User: The target is a DUF1836 domain-containing protein from Erysipelotrichaceae. How does the starting design sit on it?

Target: MNTNKLQPILESFTYPAYHEIPDVGLYLDQVVKYINSYLQDFPEMQITGSMVSNYVKQKLISSPHKKTYSRDQIAGLIFIATAKTVLSMDHIRMCLSSLDQFDSYEHAYEAFRSMLHEVLSSLMDASHHIVCAATSSPVSQALENIVITVAHKMYLERYFEEYRQEMEENAKKDDSQS

Starting design: MSRQRRLAERLMERIKRYAARNGPSPRSRRRLRAVRRLARVFVSSEDGFSDDQVKFLERLLRS

Modelled complex:
Amino acid sequence: MNTNKLQPILESFTYPAYHEIPDVGLYLDQVVKYINSYLQDFPEMQITGSMVSNYVKQKLISSPHKKTYSRDQIAGLIFIATAKTVLSMDHIRMCLSSLDQFDSYEHAYEAFRSMLHEVLSSLMDASHHIVCAATSSPVSQALENIVITVAHKMYLERYFEEYRQEMEENAKKDDSQS
Amino acid sequence: MSRQRRLAERLMERIKRYAARNGPSPRSRRRLRAVRRLARVFVSSEDGFSDDQVKFLERLLRS
Repeated sequence: MNTNKLQPILESFTYPAYHEIPDVGLYLDQVVKYINSYLQDFPEMQITGSMVSNYVKQKLISSPHKKTYSRDQIAGLIFIATAKTVLSMDHIRMCLSSLDQFDSYEHAYEAFRSMLHEVLSSLMDASHHIVCAATSSPVSQALENIVITVAHKMYLERYFEEYRQEMEENAKKDDSQS
Repeated sequence: MSRQRRLAERLMERIKRYAARNGPSPRSRRRLRAVRRLARVFVSSEDGFSDDQVKFLERLLRS
């Protein structure tokens, strides 16, 4: 297995910056398509309209206004889509209820987004050192551990997808040699 | 319905022309990717897209 194919996918992965997220109000189908457009290489993280409706029903995010979702609601959905791969809904609810410990929703989102990008880039470093920055709060330490866990899972998802593709390619070569 | 389709097509053509005129600077590429992504979302929307969404996209393309 050659892992060089993983590097461009993982190192280039990034969610939108907070102010790149539209605040014009997106309808449900637009929200789903918008978020999933960042997740084309990670199908297990993708969401559906039914999932979003369920997150509203469970009060993980607020109800849409006139059927549209705001920037903050979309940012929250990005976190849920990411964290659901490694956390239960109850644990995600506890994370979201801790958001008032950050200066703002924007600050919390950007901390999450930039940390995920940094950890994914570090996984592709030849040294493979994941250096946890010293933090001053248990909430920040929990966020670091969530992001580190997600990043390793994203790596493994790409690793086994590449493994599957190599197995299929080798089977074709064996068939064509006869 | 046909009005929405024509507006969507005009937005896609504006994005293509903007991409052709704006060079490969990192800021221009990021902005073009963001605008193109949003345009694809709006054009493919099952409910169509609002006038506010169109104005939002046009503002992004002007600067």

Expert: The binder's second helix lies against the target helix carrying Gln30, Lys33, Tyr34, Ser37 and Tyr38. The binder loop that follows meets target Asp29 and Gln30, and its third helix covers the target loop around Pro22 and Val24. All structures and binding effects here are computational predictions, not measurements. Each design is compared with the reference, the best so far.

User: What do V41L and E46Q do together?

Expert: Predicted affinity decreases sharply. Binder Leu41 keeps valine's contacts with target Gln30, Lys33 and Tyr34 and adds Leu26. Gln46 retains the backbone hydrogen bond to target Asp29 without a like charge, while binder Gly48 loses its bond to Gln30. Leucine may crowd the site, but neither substitution is isolated.

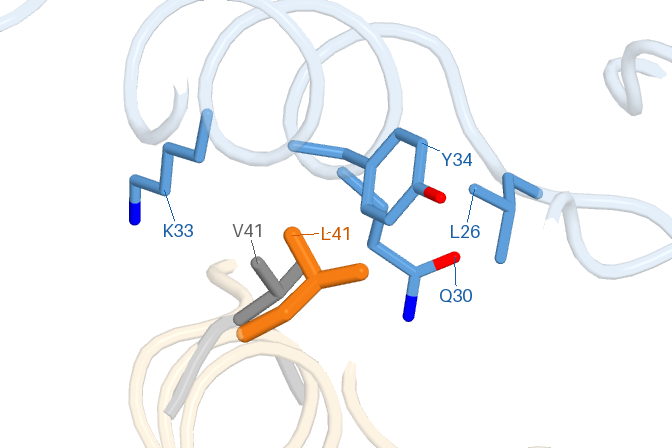
V41L beside target Leu26, Gln30, Lys33 and Tyr34, with the old side chain gray, the new one orange and target residues blue. In every panel, a dashed line is a polar contact in that particular model; the text goes by what most predictions agree on, which may be fewer bonds.

User: What about Q53Y with F56I, in the third helix?

Expert: The pair is expected to reduce affinity. Binder Tyr53 still hydrogen-bonds to target Gln30 but gives up glutamine's contact with Val24 and bond to the Gly25 backbone. Ile56 touches target Val24 but no longer Pro22. Both changes plausibly loosen the hold on this loop.

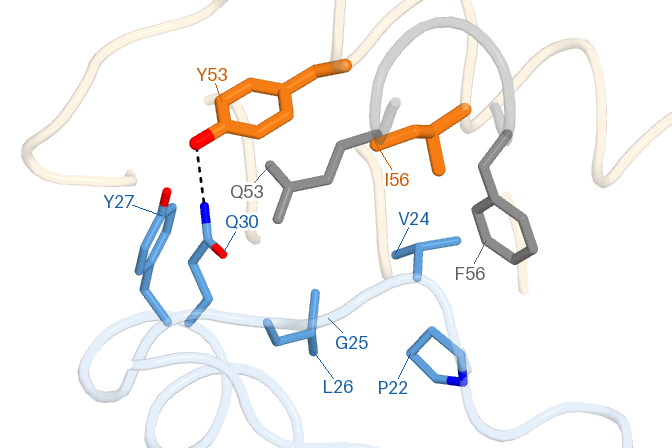
Q53Y and F56I near target Pro22, Val24, Gly25 and Gln30.

User: And S50H, in the binder's loop?

Expert: Predicted affinity is essentially unchanged, so the reference stays. Serine only grazes target Tyr27, whereas histidine rests against Val24 and Tyr27 and bonds to the Gly25 backbone. Losses elsewhere may offset this, including the bonds from binder Ser45 to target Asp29 and Gly48 to Gln30.

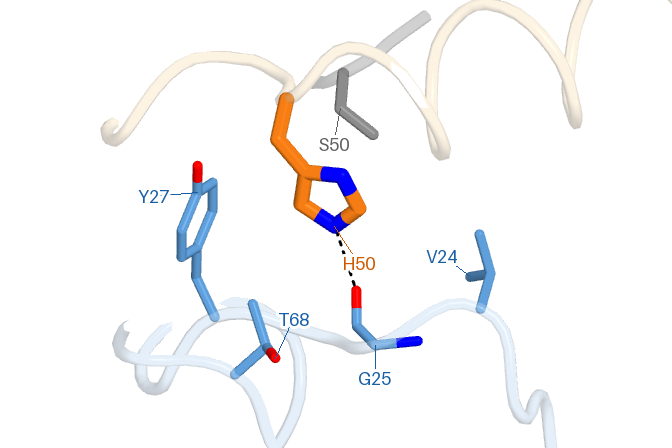
S50H with target Val24, Gly25 and Tyr27.

User: How does R31K fare?

Expert: It is predicted to boost binding and becomes the reference. Neither arginine nor lysine at this second-helix position keeps in touch with the target, and binder Ser45 loses its bond to target Gln30. The contacts don't explain the gain.

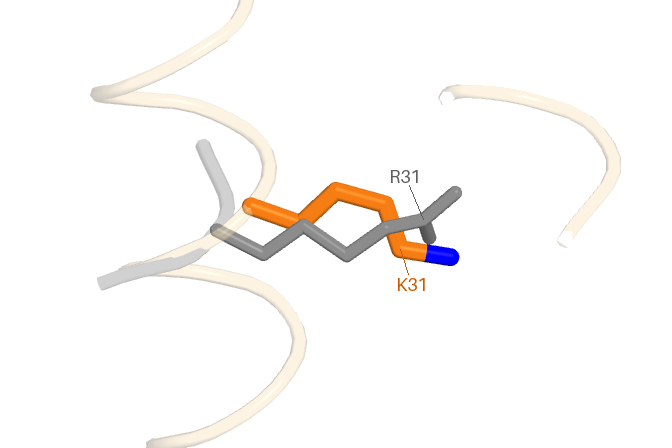
R31K, with no target residue close enough to draw.

User: What happens with F56N?

Expert: This is expected to reduce affinity greatly. Binder Phe56 lies against target Pro22 and Val24, while asparagine reaches only Val24, and binder Gln53 loses its own Val24 contact. A small polar side chain probably covers this nonpolar patch poorly.

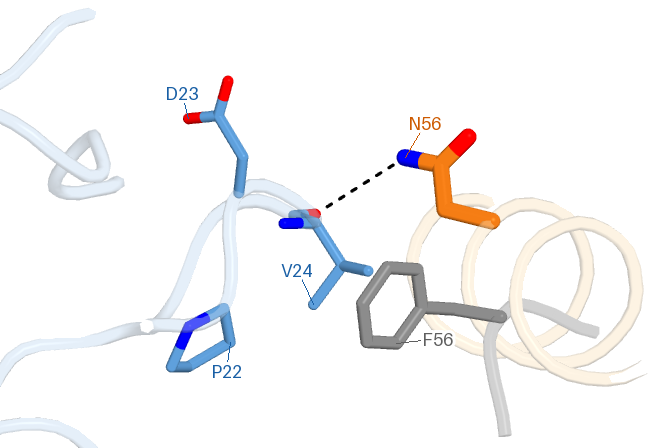
F56N with target Pro22, Asp23 and Val24.

User: Suppose R37A and S45P are combined?

Expert: Predicted affinity falls steeply, and the binder can no longer be placed reliably. Alanine cannot supply binder Arg37's hydrogen bonds to target Ser37 and Tyr38. Proline removes the Ser45 hydroxyl that bonds to target Asp29 and constrains the backbone. Either could be responsible.

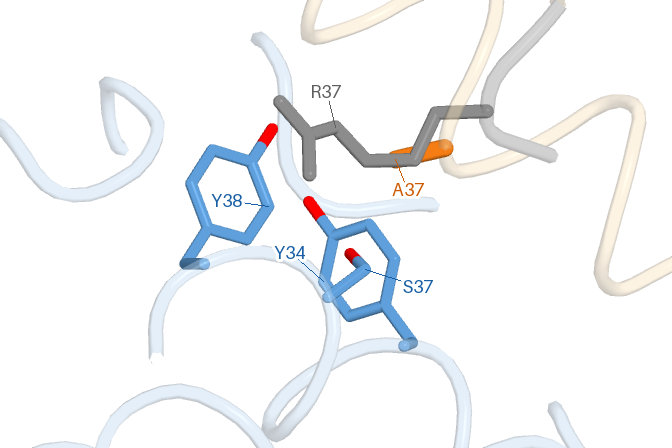
R37A with target Tyr34, Ser37 and Tyr38.

User: And S45T alone?

Expert: It is predicted to diminish binding substantially. Threonine touches target Asp29 and Gln30 but lacks serine's bond to Asp29, and binder Ser44 loses some contact with target Lys33. That bond also vanishes in the neutral S50H design, so the likelier problem is fitting a branched side chain here.

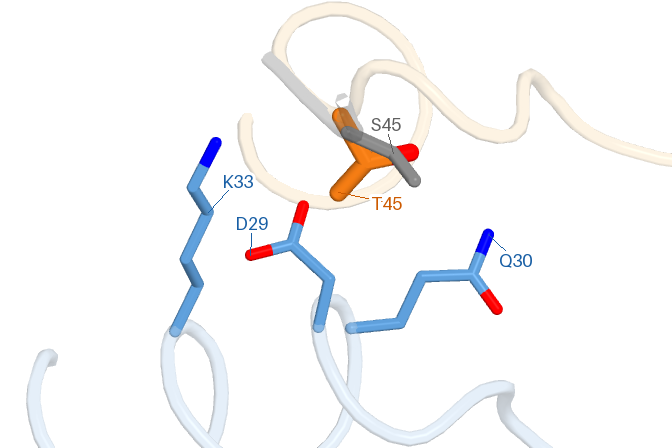
S45T with target Asp29, Gln30 and Lys33.

User: What does V41D do?

Expert: A large decrease in affinity is predicted, with no dependable bound arrangement. Binder Val41 nestles among target Gln30, Lys33 and Tyr34. Burying a carboxylate there is probably costly, even with a lysine nearby.

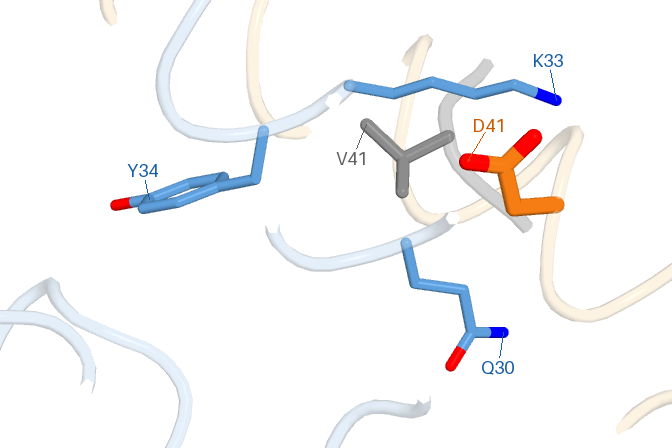
V41D with target Gln30, Lys33 and Tyr34.

User: How about S50R?

Expert: Predicted affinity increases, and this design becomes the reference. Where serine only brushes target Tyr27, arginine leans against it and hydrogen-bonds to it and to the Val24 and Gly25 backbone. Binder Ala34 also reaches target Glu20, Asp52 reaches Val24, and Ser45 regains its Gln30 bond. The benefit could come from arginine's reach or from this wider settling.

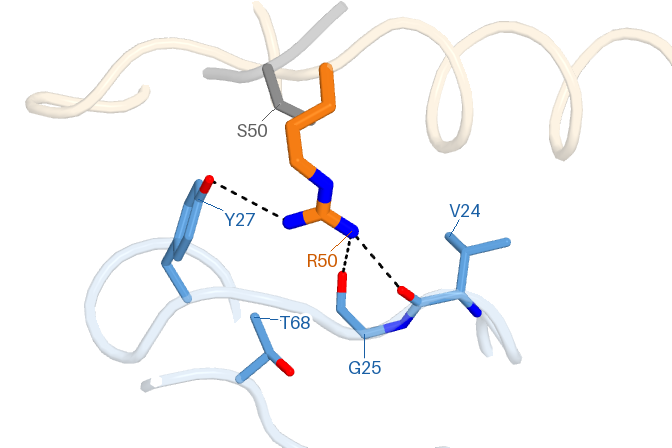
S50R with target Val24, Gly25 and Tyr27.

User: What follows from L38N with R50Y?

Expert: Together they are expected to reduce affinity markedly. Binder Asn38 keeps leucine's contact with target Pro22 and bonds to the Glu20 backbone, but leaves Tyr34, as does binder Arg37. Tyr50 makes none of arginine's contacts. Uncovering the Tyr34 ring may matter, though the two effects cannot be separated.

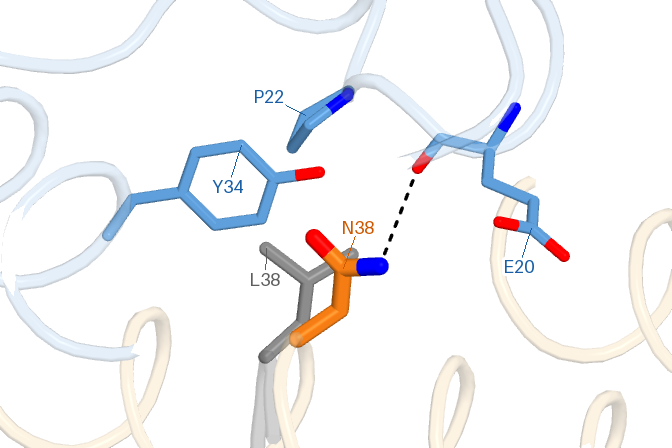
L38N with target Glu20, Pro22 and Tyr34.

User: And R14A with D52E?

Expert: This pair is expected to enhance affinity and is carried forward as the reference. Binder position 14, in the first helix, has no lasting target contact either way. Glu52 touches target Val24 as aspartate does, and binder Phe42 loses contact with target Gln30. Alanine and glutamate both suit helices, but the contacts offer no explanation and neither substitution can be credited alone.

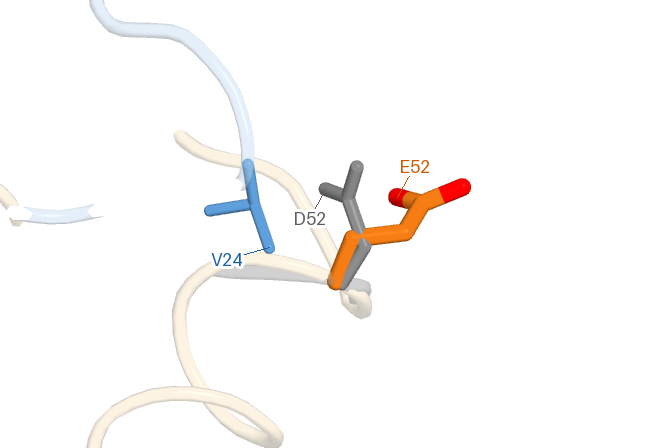
D52E beside target Val24.

User: What do R37H and F56A do?

Expert: They are predicted to diminish binding severely, and the binder shifts on the target. Binder His37 keeps side-chain bonds to target Ser37 and Tyr38 but loses arginine's bond to the Ser37 backbone. Phe56 spans target Glu20 through Val24 in the reference, whereas alanine touches only Val24. That echoes F56N, although histidine may contribute too.

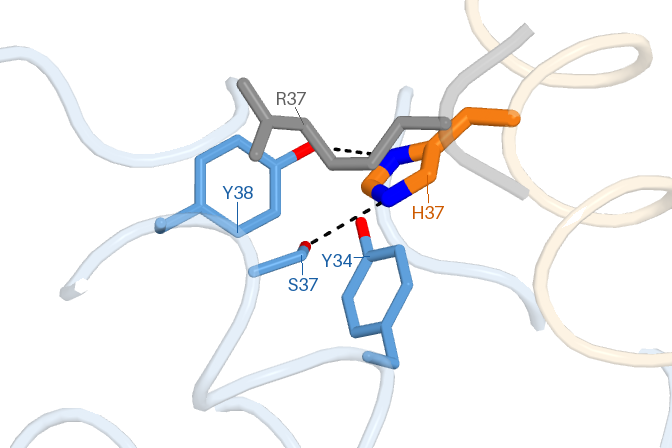
R37H with target Tyr34, Ser37 and Tyr38.

User: Does S44T change anything?

Expert: Predicted affinity holds about level, and the reference is retained. Binder residue 44 hydrogen-bonds to target Lys33 through its backbone, which threonine does just as serine does.

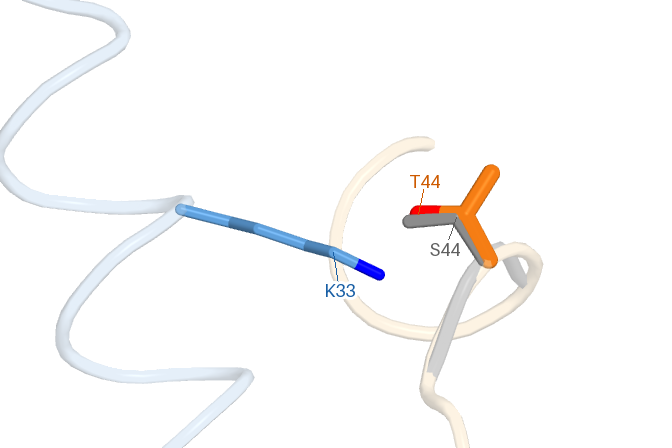
S44T beside target Lys33.

User: What about R37W?

Expert: Predicted affinity decreases considerably. Tryptophan lies against target Lys33, Tyr34 and Ser37 but forms none of arginine's bonds to Ser37 and Tyr38. Binder Val41 also loses target Tyr34, and Ser44 its bond to Lys33. A rigid, bulky ring seems a poor replacement for a flexible hydrogen-bond donor.

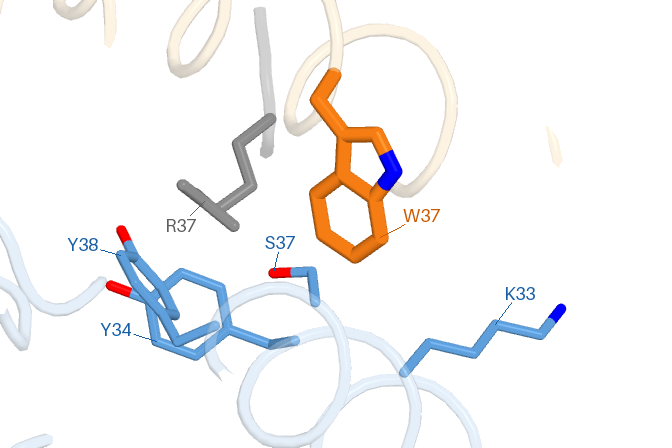
R37W with target Lys33, Tyr34, Ser37 and Tyr38.

User: How does L38V with S44A turn out?

Expert: The combination is expected to reduce affinity by a wide margin. Binder Val38 still touches target Pro22 and Tyr34, while Ala44 touches Lys33 without the backbone bond. Binder Glu46 loses some contact with target Asp29, and Phe56 with Glu20. Valine is shorter and less suited to helices than leucine, but either substitution could be disturbing the fit.

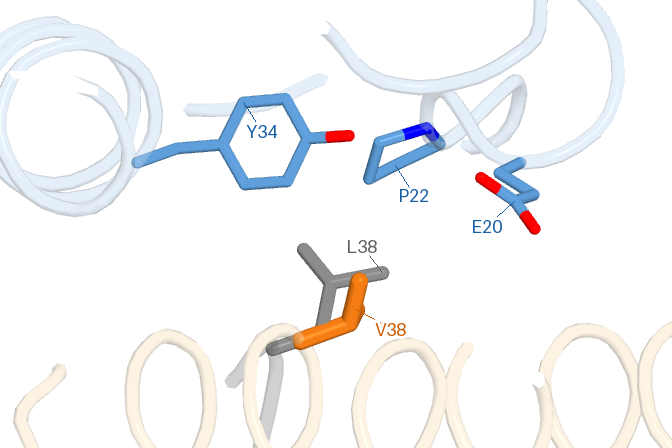
L38V with target Glu20, Pro22 and Tyr34.

User: And F49P?

Expert: It is predicted to diminish binding. Binder Phe49 only skims target Gln30, and proline makes no lasting contact. Binder Ser45 also loses its bond to target Asp29, and Glu46 some contact there, suggesting that proline reshapes the loop.

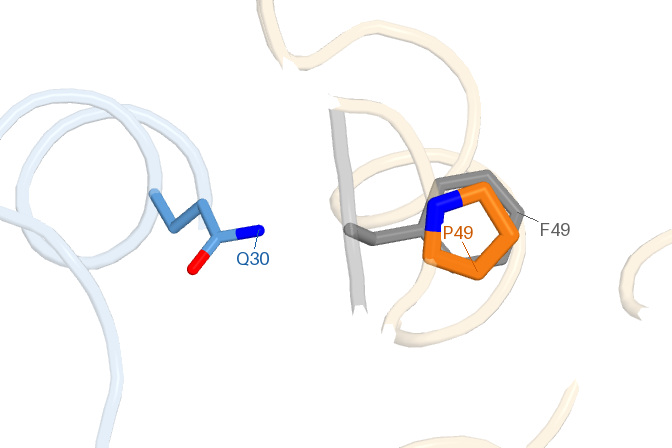
F49P near target Gln30.

User: What does R50T do?

Expert: Little change in affinity is predicted, and the reference keeps arginine. Threonine just brushes target Tyr27, giving up the bonds to it and to the Val24 and Gly25 backbone. Those bonds therefore look dispensable in this design, which cautions against crediting them for the S50R result.

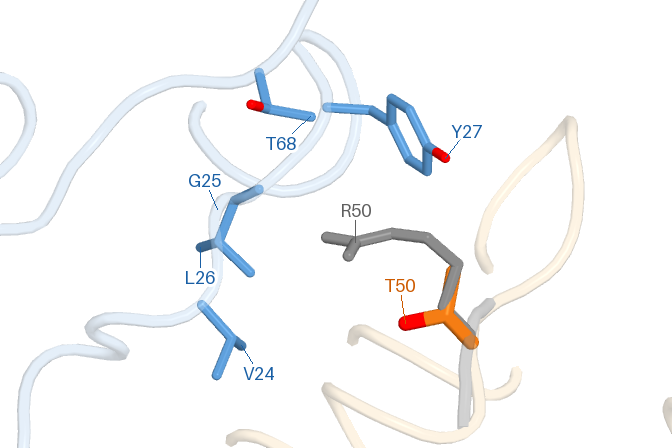
R50T with target Val24, Gly25 and Tyr27.

User: Which design is best overall?

Expert: The one carrying R14A, R31K, S50R and D52E, whose predicted affinity is far above that of the start. Its confidently modelled interface also includes salt bridges from binder Arg30 to target Glu20 and binder Arg59 to target Asp23.

Final design: MSRQRRLAERLMEAIKRYAARNGPSPRSRRKLRAVRRLARVFVSSEDGFRDEQVKFLERLLRS

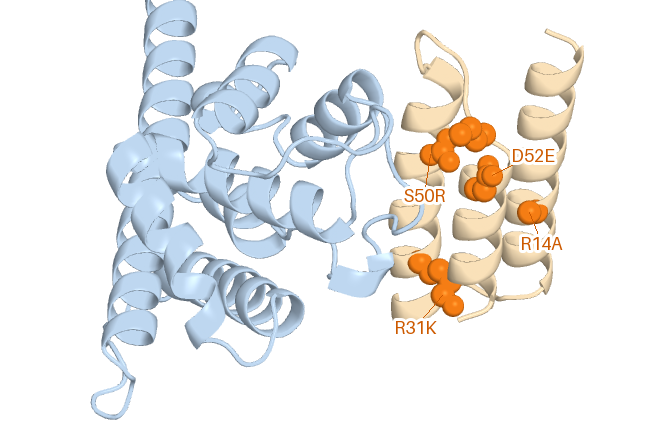
The final complex, with the target pale blue, the binder pale orange and side chains that differ from the start as orange spheres.

User: So what does this target want from a binder?

Expert: The predictions favor keeping the original core. On the binder, that means a long hydrogen-bond donor, Arg37, for target Ser37 and Tyr38; compact, nonpolar Val41 against Gln30, Lys33 and Tyr34; small, unbranched Ser45 at Asp29 and Gln30; and aromatic Phe56 over Pro22 and Val24. Leu38 against target Pro22 and Tyr34, and Gln53 bonding to Gly25 and Gln30, also look worth keeping, though both are changed only in pairs.

There is more latitude at binder position 44, which accepts serine or threonine, and at 50, where arginine improves on serine but threonine does about as well in the final design. The predictions disfavor an acid at 41, a bulky ring at 37, branching at 45, proline at 49 and a small side chain at 56.